Researcher: One Trp stands out on this target, a broad aromatic side chain held in a loop where a binder can reach it. The target is a YwqK family antitoxin of a toxin-antitoxin system, from a Gemmatimonadota bacterium, and the chain shown may be one domain of it. The binder is a nanobody. Here are the two chains, each numbered straight through from its first residue.

Target sequence: MTRILSLIGVVLVVGCGGPEPRDMETLQDPEPRDMGTLRGVDGLYLNPEEGQPYSGPVFGENNGKRMTGYLRDGKWDGPFESYHENGQLRRRGTYKDGVEDGPVEEYYDNGQVYEKGTYKDGEPCGEWFEGRTVTYDPC

Starting nanobody: QVQLQESGGGLVQPGGSLRLSCAASGSISDINSMGWYRQAPGKQRELVAAILPGGRLKYADSVKGRFTISRDNAKNTVYLQMNSLKPEDTAVYYCTAILNFDLRRYWGQGTQVTVSS

Modelled complex:
Amino acid sequence: MTRILSLIGVVLVVGCGGPEPRDMETLQDPEPRDMGTLRGVDGLYLNPEEGQPYSGPVFGENNGKRMTGYLRDGKWDGPFESYHENGQLRRRGTYKDGVEDGPVEEYYDNGQVYEKGTYKDGEPCGEWFEGRTVTYDPC
Amino acid sequence: QVQLQESGGGLVQPGGSLRLSCAASGSISDINSMGWYRQAPGKQRELVAAILPGGRLKYADSVKGRFTISRDNAKNTVYLQMNSLKPEDTAVYYCTAILNFDLRRYWGQGTQVTVSS
Repeated sequence: MTRILSLIGVVLVVGCGGPEPRDMETLQDPEPRDMGTLRGVDGLYLNPEEGQPYSGPVFGENNGKRMTGYLRDGKWDGPFESYHENGQLRRRGTYKDGVEDGPVEEYYDNGQVYEKGTYKDGEPCGEWFEGRTVTYDPC
Repeated sequence: QVQLQESGGGLVQPGGSLRLSCAASGSISDINSMGWYRQAPGKQRELVAAILPGGRLKYADSVKGRFTISRDNAKNTVYLQMNSLKPEDTAVYYCTAILNFDLRRYWGQGTQVTVSS
């Protein structure tokens, strides 16, 4: 017996030893695409042969600096992370329709905070740290 | 590595016009967006105008109808035409670009715009 709530207002599944939810395969995210295989045009990432905008997870590395992120219709959309050459986190942010929207954190290569705050449609909003606390218009 | 070179700033009277230019050089084939920010003394840096992915234009409310951003892709240059300038437009104007790879933001050194009688 399986009790499953969809979406919002989840009913917890309290299993009574029924086997059959196990038969649903967990679908995984597609393998991340190497960004070096995509073509950048006007801020969009395209499949080079057909010119269609790419959607899906991506990764990249340049001179020991690596990143991961997500594209939707050729634009950044979702979580983004990049790293310093020493492997420590440099930047973690959230994108929507190609621009920063949501929390962002950026660090020096020694792990100290460089800046931290929130973007709304590419603009800083709310409380920020930029070496000192700064207040922008509310998000 | 990308370098941004601004030009076109200066002193102008209220109601006047200026055109700022910013040329990008270096590894520029992979630019996500370009734009202009400004910072007046004692104030926070604010977006003025940007060309975003897919060509979407964005302006601060305070400059809509007076400022126009444009881009010459062949020259990797972004322009800001500033008309009907007001004293409150006085600031250092910074060119900025974001590259598509690691979304690294680059800044120019800034150009002073002063609107005064």

What does the starting interface look like around that Trp?

Modeller: It is target Trp76. Binder Leu103, in CDR3, lies against it together with target Phe80 and Tyr95, and binder Asn100 hydrogen-bonds to it. Nearby, binder Phe101 covers target Gly60, Glu61, Asn62 and Met67. CDR2 works a different area: binder Arg56 and Lys58 face the acidic target residues Asp121 and Glu123. Structures and binding changes alike are computed here, and no experiment has confirmed which way any replacement really moves binding.

Researcher: Start in CDR2, then. The first round is R56G. What happens when that side chain is removed?

Modeller: R56G is predicted to weaken binding, so the baseline stays as it is. Arg56 forms a salt bridge with target Asp121, whereas Gly56 has no steady contact with the target. Other pairings appear in CDR3, including Arg104 with target Glu106 and Arg105 with target Glu100, but they don't rescue the prediction. The likely reason is simple: Gly has no side chain with which to answer the acid's charge.

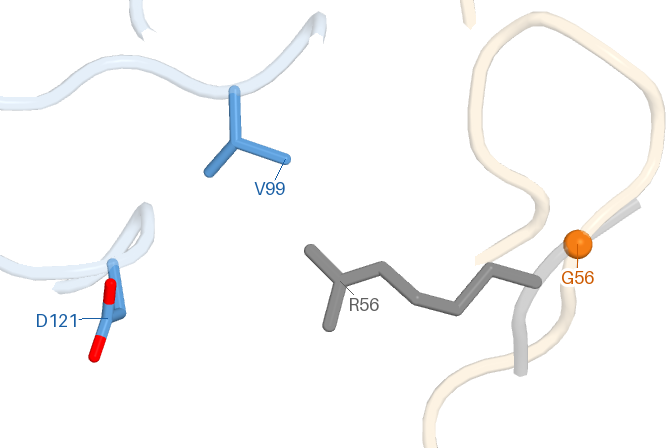
R56G in close-up, with the old side chain in gray, the new one in orange, and target residues Val99 and Asp121 in blue. Throughout, dashed lines are the polar contacts of just the one model drawn; only those that persist from model to model count as bonds in the text.

Researcher: The next round stays in CDR2 with L52P. How does Pro do there?

Modeller: It is expected to hurt binding badly, and Leu52 remains in the baseline. Leu52 rests on target Val99, one nonpolar side chain against another. With Pro52 the predicted placement of the binder is too uncertain to read contacts from, so they can't explain the drop. Pro does restrict the backbone, and that may disturb the loop.

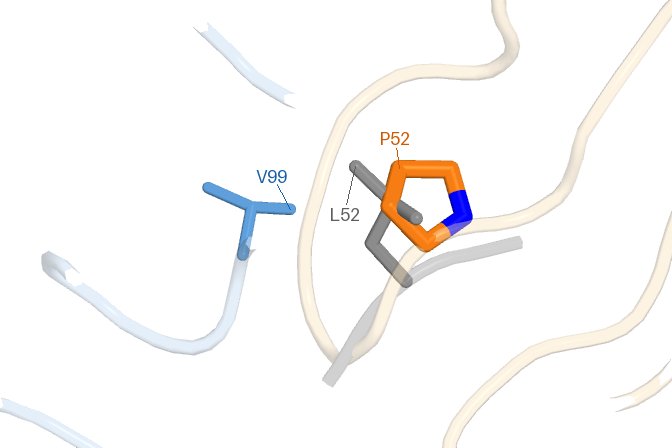
L52P in close-up, with target residue Val99.

Researcher: Now CDR3, with R105N. Does the positive charge at that position matter?

Modeller: The prediction suggests it may: R105N is expected to hurt, and the baseline keeps Arg105. Yet Arg105 has no steady target contact in this baseline, and Asn105 only grazes target Tyr119. Neighbouring Arg104 even picks up a salt bridge with target Glu106 and is no longer close to the like-charged target Lys65. The contacts therefore leave the loss unexplained.

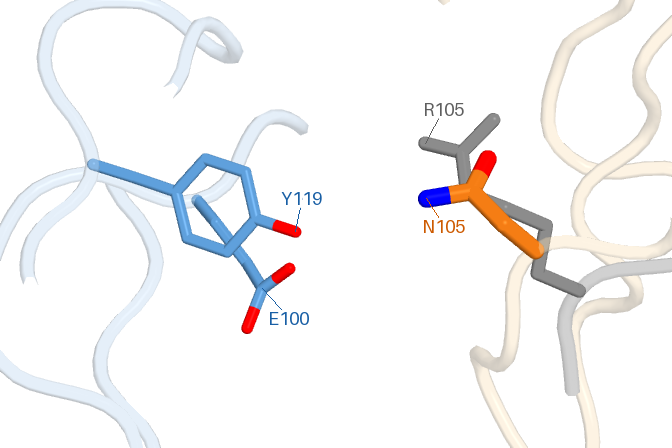
R105N in close-up, with target residues Glu100 and Tyr119.

Researcher: The following round brings a Lys to the start of the same stretch: N100K. What does it do beside the Trp?

Modeller: N100K is predicted to diminish binding, so it is not carried forward. Asn100 touches target Tyr45 and hydrogen-bonds to target Trp76. Lys100 reaches target Met35 and Tyr45 instead, without the Trp76 bond. The binder's pose also shifts, and binder Asp30 loses its hydrogen bond to target Tyr45. New contacts form elsewhere, among them a salt bridge from Arg105 to target Glu100. Lys probably suits this spot poorly because its charge finds no acidic partner there.

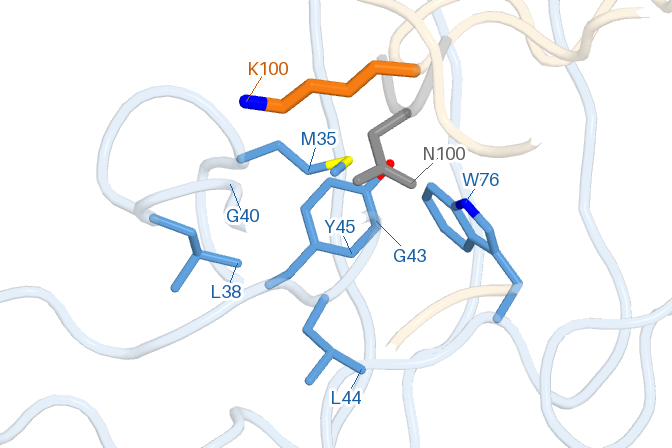
N100K in close-up, with target residues Met35, Leu38, Gly40, Gly43, Leu44, Tyr45 and Trp76.

Researcher: Back to CDR2 for P53E. Target Lys75 is close by, so does a Glu find a partner?

Modeller: No, and P53E is predicted to weaken binding by a large margin; Pro53 stays in the baseline. Pro53 sits against target Gly43, Lys75 and Gly98. Glu53 keeps those neighbours and adds target Leu44, but no salt bridge to Lys75 appears. Around it, Leu52 loses target Val99, Arg56 loses Asp121 and ends up near the like-charged Lys75, and Lys58 loses its salt bridge with Glu123. One inference is that a compact nonpolar side chain fits this surface better than a charged one.

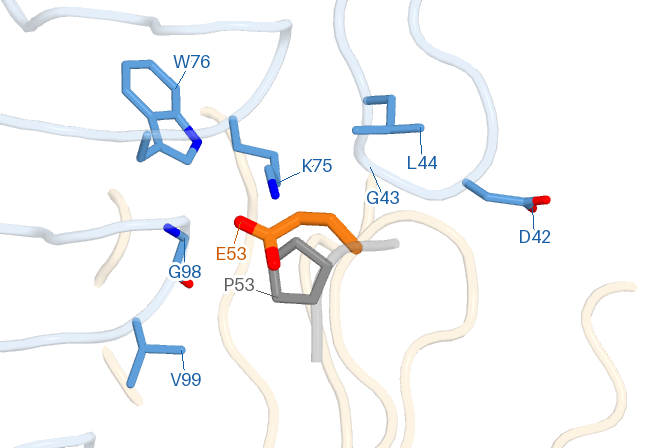
P53E in close-up, with target residues Asp42, Gly43, Leu44, Lys75, Trp76, Gly98 and Val99.

Researcher: K58H is the next replacement, also in CDR2. Can His stand in for Lys?

Modeller: Not according to the prediction, which has K58H diminishing binding; the baseline is unchanged. Lys58 forms salt bridges with target Asp121 and Glu123, and its side chain also hydrogen-bonds to the backbone of Asp121. His58 keeps only a slight touch on Glu123. Arg56 loses its salt bridge with Asp121 as well, and Asp30 its bond to Tyr45. His is shorter than Lys and usually carries less positive charge, which probably makes it a weaker match for two acids.

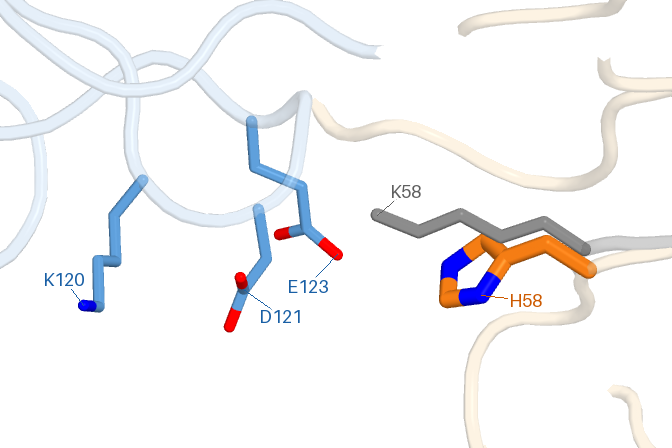
K58H in close-up, with target residues Lys120, Asp121 and Glu123.

Researcher: The same position comes up with a larger aromatic side chain, K58Y. Does that change the picture?

Modeller: K58Y is also expected to hurt, and Lys58 remains. Tyr58 does hydrogen-bond to target Glu123, but both of Lys58's salt bridges are gone. Arg56 moves its salt bridge from target Asp121 to Asp97, while Arg105 gains one with Glu100. As with His, the missing full positive charge is the likeliest cause: a hydrogen bond to one acid does not seem to replace charge pairing with two.

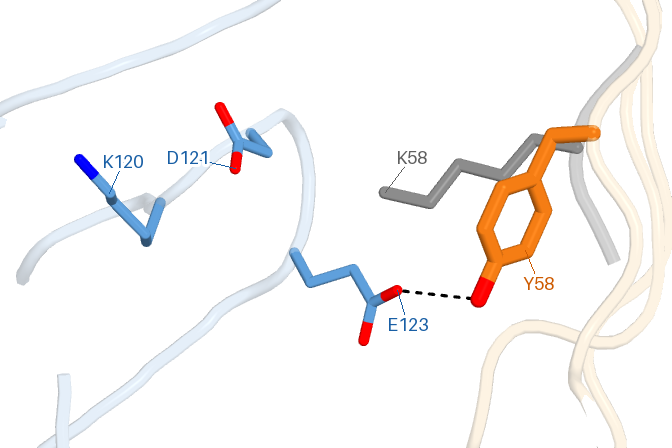
K58Y in close-up, with target residues Lys120, Asp121 and Glu123.

Researcher: Position 53 returns with a shorter acid, P53D. Is Asp any different from Glu?

Modeller: The outcome is much the same, with binding predicted to fall sharply, and the baseline keeps Pro53. Pro53's contacts with target Gly43, Lys75 and Gly98 can't be compared with Asp53's, because the model doesn't settle on a trustworthy placement. Still, both acids tried here do far worse than Pro, which fits the idea that a negative charge is poorly placed at this position.

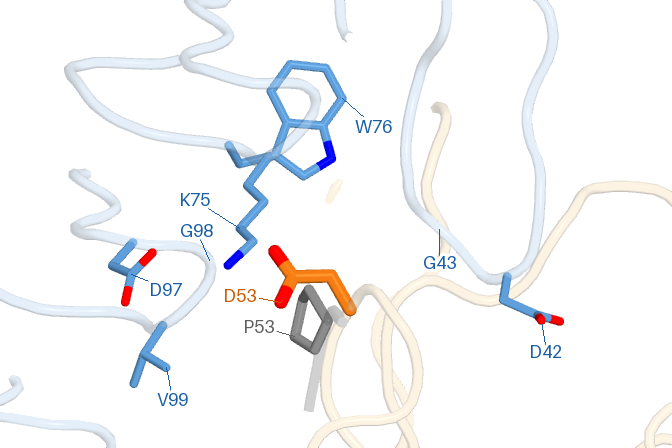
P53D in close-up, with target residues Asp42, Gly43, Lys75, Trp76, Asp97, Gly98 and Val99.

Researcher: Next is CDR1, with D30N. It swaps an acid for its neutral amide. What follows?

Modeller: D30N is predicted to strengthen binding, so Asn30 joins the baseline. Asp30 hydrogen-bonds to target Tyr45; Asn30 gives that up and lies against target Gly40. Nearby, the side chain of Asn32 now hydrogen-bonds to the backbone of target Gly98, that of Asn100 to the backbone of Gly43, and Asn100's own backbone to Trp76. A plausible reason is that the neutral side chain takes a negative charge away from a region that includes target Asp42.

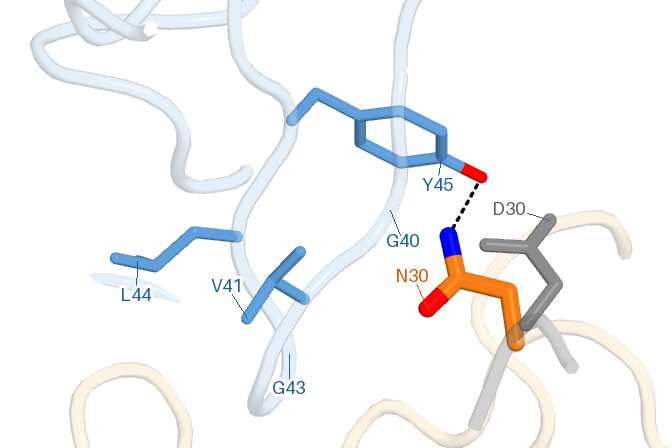
D30N in close-up, with target residues Gly40, Val41, Gly43, Leu44 and Tyr45.

Researcher: With Asn30 in place, the next round is R104H in CDR3. How does the smaller, ring-shaped side chain fare?

Modeller: It is expected to help, and His104 is carried forward along with Asn30. In the preceding baseline, Arg104 forms a salt bridge with target Glu106 but also sits close to target Arg90, a like charge. His104 hydrogen-bonds to Glu106 and rests against Arg90 and Tyr114. Asn30 regains contact with Tyr45, and Tyr37 reaches Gly122 and Pro124, although Asn100 loses its contacts with Gly43, Tyr45 and Trp76. His probably suits the site because it pairs an aromatic ring for Tyr114 with less positive charge beside Arg90.

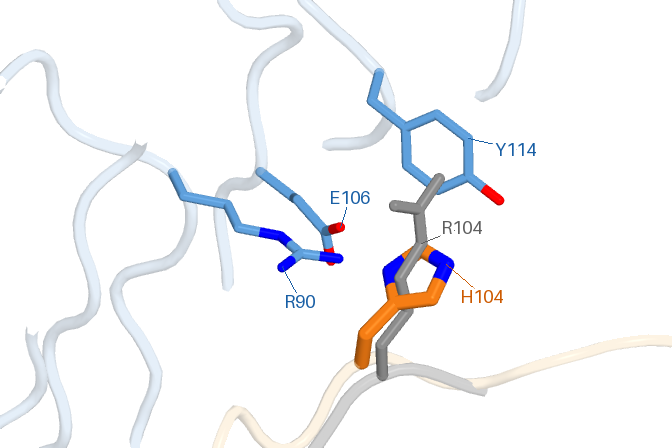
R104H in close-up, with target residues Arg90, Glu106 and Tyr114.

Researcher: Next door, L103V trims the residue that faces the Trp. Is one carbon fewer noticeable?

Modeller: It seems so: L103V is predicted to diminish binding, and Leu103 stays. Leu103 touches target Trp76, Phe80 and Tyr95. Val103 keeps all three, adds Met67, and hydrogen-bonds through its backbone to Tyr95. But the pose shifts, Asn30 loses Gly40 and Tyr45, and Ile31 loses its backbone-to-backbone bond with Gly43. The smaller side chain may fill the space less well, at a cost to the contacts in CDR1.

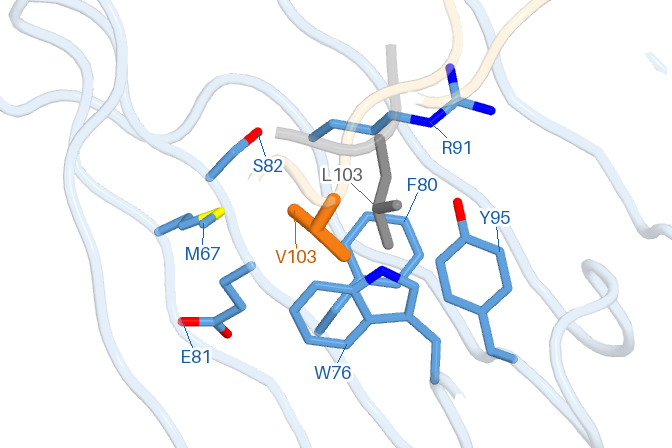
L103V in close-up, with target residues Met67, Trp76, Phe80, Glu81, Ser82, Arg91 and Tyr95.

Researcher: The next replacement, D102R, reverses a charge in CDR3. What does the target make of it?

Modeller: Binding is predicted to stay about the same, so there is no reason to move the baseline. Asp102 forms a salt bridge with target Arg90; Arg102 instead sits near it with the same charge. That looks unfavourable on its own, yet Phe101 gains target Met35 and Trp76, and Leu103's backbone gains a hydrogen bond to Arg91. These gains may offset the lost pairing.

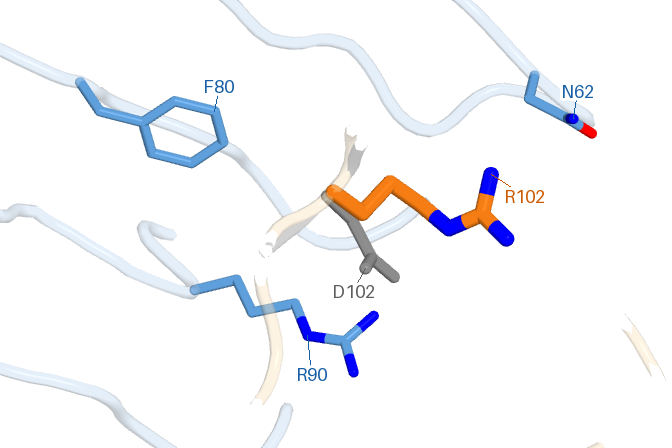
D102R in close-up, with target residues Asn62, Phe80 and Arg90.

Researcher: N32L is next, in CDR1. Does a nonpolar side chain gain anything near the Trp?

Modeller: It gains contact, but binding is expected to be roughly unchanged, and Asn32 remains. Asn32 has only slight contact with target Gly43, Trp76 and Gly98, while Leu32 rests firmly on Trp76. Phe101 also reaches Met35 and Trp76. Leu's nonpolar surface suits the aromatic ring, though the prediction shows no net benefit from it.

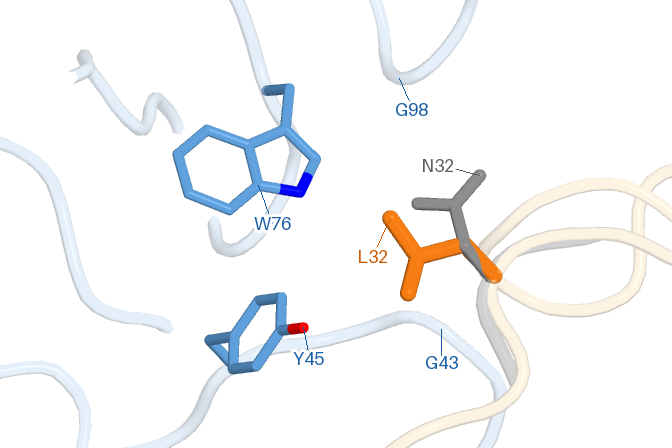
N32L in close-up, with target residues Gly43, Tyr45, Trp76 and Gly98.

Researcher: R105N comes round again, this time on the baseline with Asn30 and His104. Is the answer different?

Modeller: The direction is the same: R105N is predicted to weaken binding, and Arg105 is kept. What differs is the contact behind it. Arg105 now forms a salt bridge with target Glu100, and Asn105 has no steady contact. Asn100 recovers Tyr45 and Trp76, but that isn't enough. Losing the charge pairing is a reasonable explanation here, although it can't be read from the contacts in the earlier round.

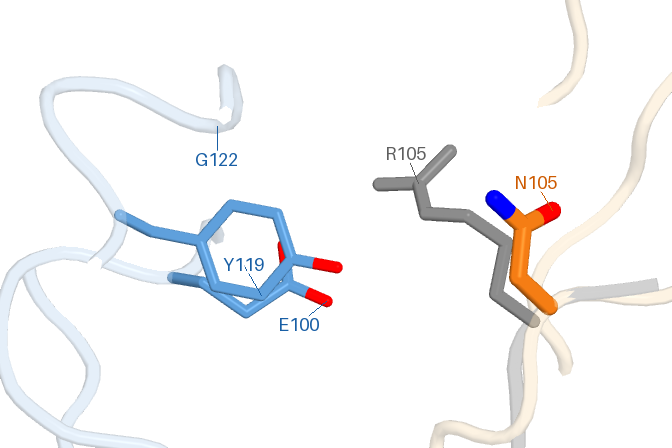
R105N in close-up on the newer baseline, with target residues Glu100, Tyr119 and Gly122.

Researcher: Position 102 gets the other long basic side chain, D102K. Does it behave like Arg?

Modeller: No. D102K is expected to hurt binding severely, so Asp102 stays. The salt bridge with target Arg90 is lost, and Lys102 sits near two like charges, Lys65 and Arg90. Arg45 also loses its hydrogen bond to target Tyr136. Crowding of positive charge may contribute, but Arg102 is near Arg90 too and costs almost nothing, so the contacts don't fully explain the gap.

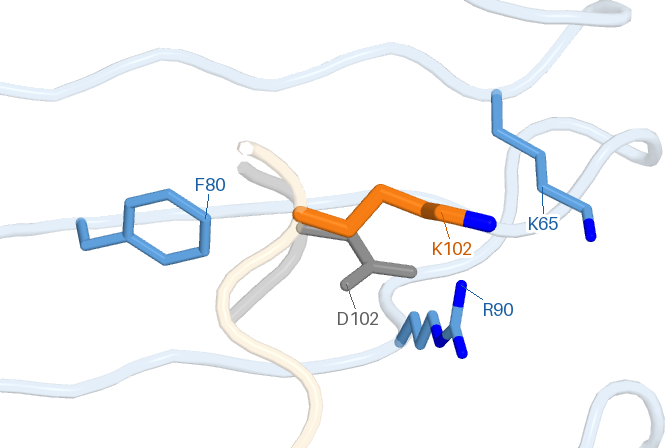
D102K in close-up, with target residues Lys65, Phe80 and Arg90.

Researcher: Then N32D, the acidic counterpart of the Asn in CDR1. What does the added charge do?

Modeller: N32D is predicted to diminish binding strongly, and the baseline keeps Asn32. Asn32's light contacts with target Gly43, Trp76 and Gly98 give way to a faint one between Asp32 and Tyr95, in a different overall pose. Leu is tolerated here, so Asn itself isn't essential; the likelier problem is a negative charge with no positive partner.

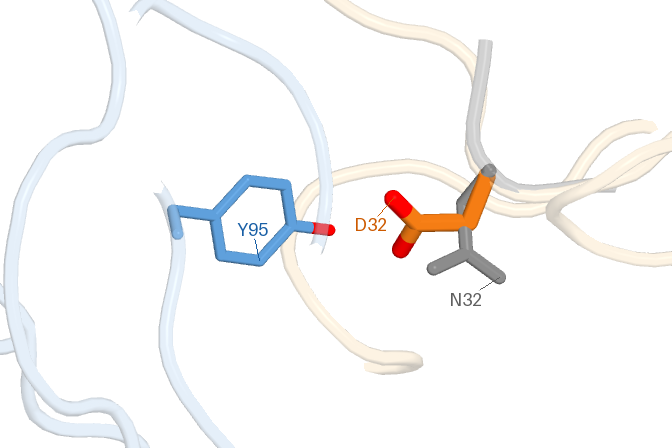
N32D in close-up, with the old binder laid onto the new pose and target residue Tyr95.

Researcher: One more at position 102: D102L, with no charge at all. How does that compare?

Modeller: D102L is expected to leave binding about where it was, so it does not replace the baseline. Leu102 gives up the salt bridge with target Arg90 and lies against Asn62, Lys65 and Met67. Phe101 gains Met35, Glu61 and Trp76, while Arg45 loses Tyr136. New nonpolar contact probably makes up for the lost charge pairing.

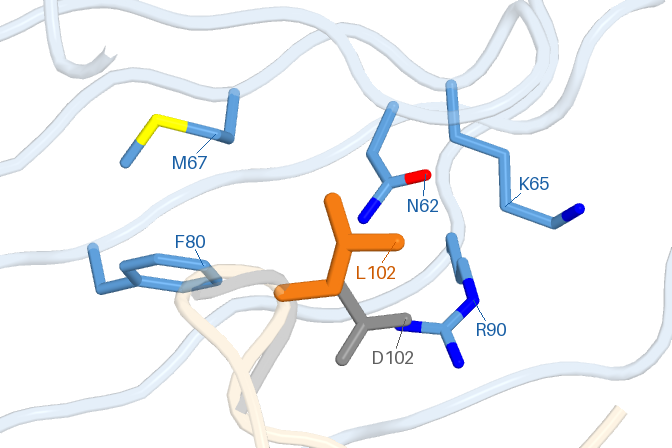
D102L in close-up, with target residues Asn62, Lys65, Met67, Phe80 and Arg90.

Researcher: Which design stands as the overall best, and how far is it from the start?

Modeller: It is the baseline carrying D30N and R104H, and it is predicted to bind far better than the starting design.

Final nanobody: QVQLQESGGGLVQPGGSLRLSCAASGSISNINSMGWYRQAPGKQRELVAAILPGGRLKYADSVKGRFTISRDNAKNTVYLQMNSLKPEDTAVYYCTAILNFDLHRYWGQGTQVTVSS

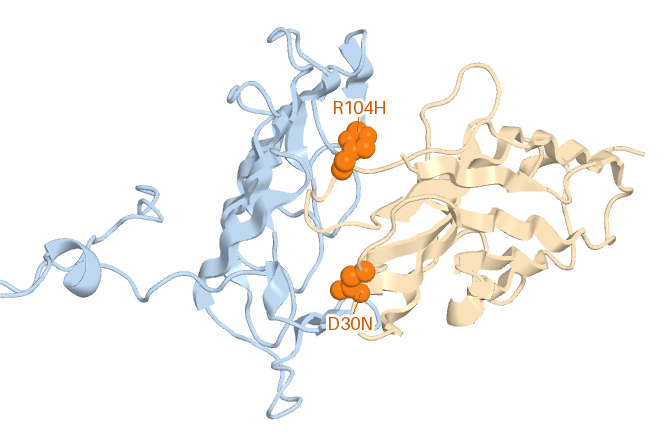
The whole final complex, with the target in pale blue, the binder in pale orange, and the side chains that differ from the start as orange spheres.

Researcher: So what does this target want from a binder?

Modeller: The predictions favor matching each patch of the target with its own chemistry. Near target Asp121 and Glu123, they favor Arg at binder position 56 and Lys at 58; Gly at 56, and His or Tyr at 58, all do worse. Arg is also favored at 105, where Asn loses in both rounds, though a salt bridge with target Glu100 accounts for only the later one.

Around target Trp76, Phe80 and Tyr95, Leu at 103 is preferred to the smaller Val. In CDR2, Leu at 52 and Pro at 53 are best left alone: Pro at 52 and either acid at 53 are predicted to be very costly. In CDR1, neutral Asn at 30 is better than Asp, and position 32 accepts Asn or Leu but not Asp. At 104, His is favored over Arg, meeting target Glu106, Tyr114 and Arg90 together.

Position 102 is more permissive, since Asp, Arg and Leu come out about equal, but Lys does not, for reasons that stay unclear. Lys is also disfavored at 100. The main things to avoid are acids at 30, 32 and 53, and the loss of positive charge facing the target's acids. Binder Phe101 and Ile31 make contacts in the final model too, but no replacement tests them. Whether any of these designs truly binds remains unknown.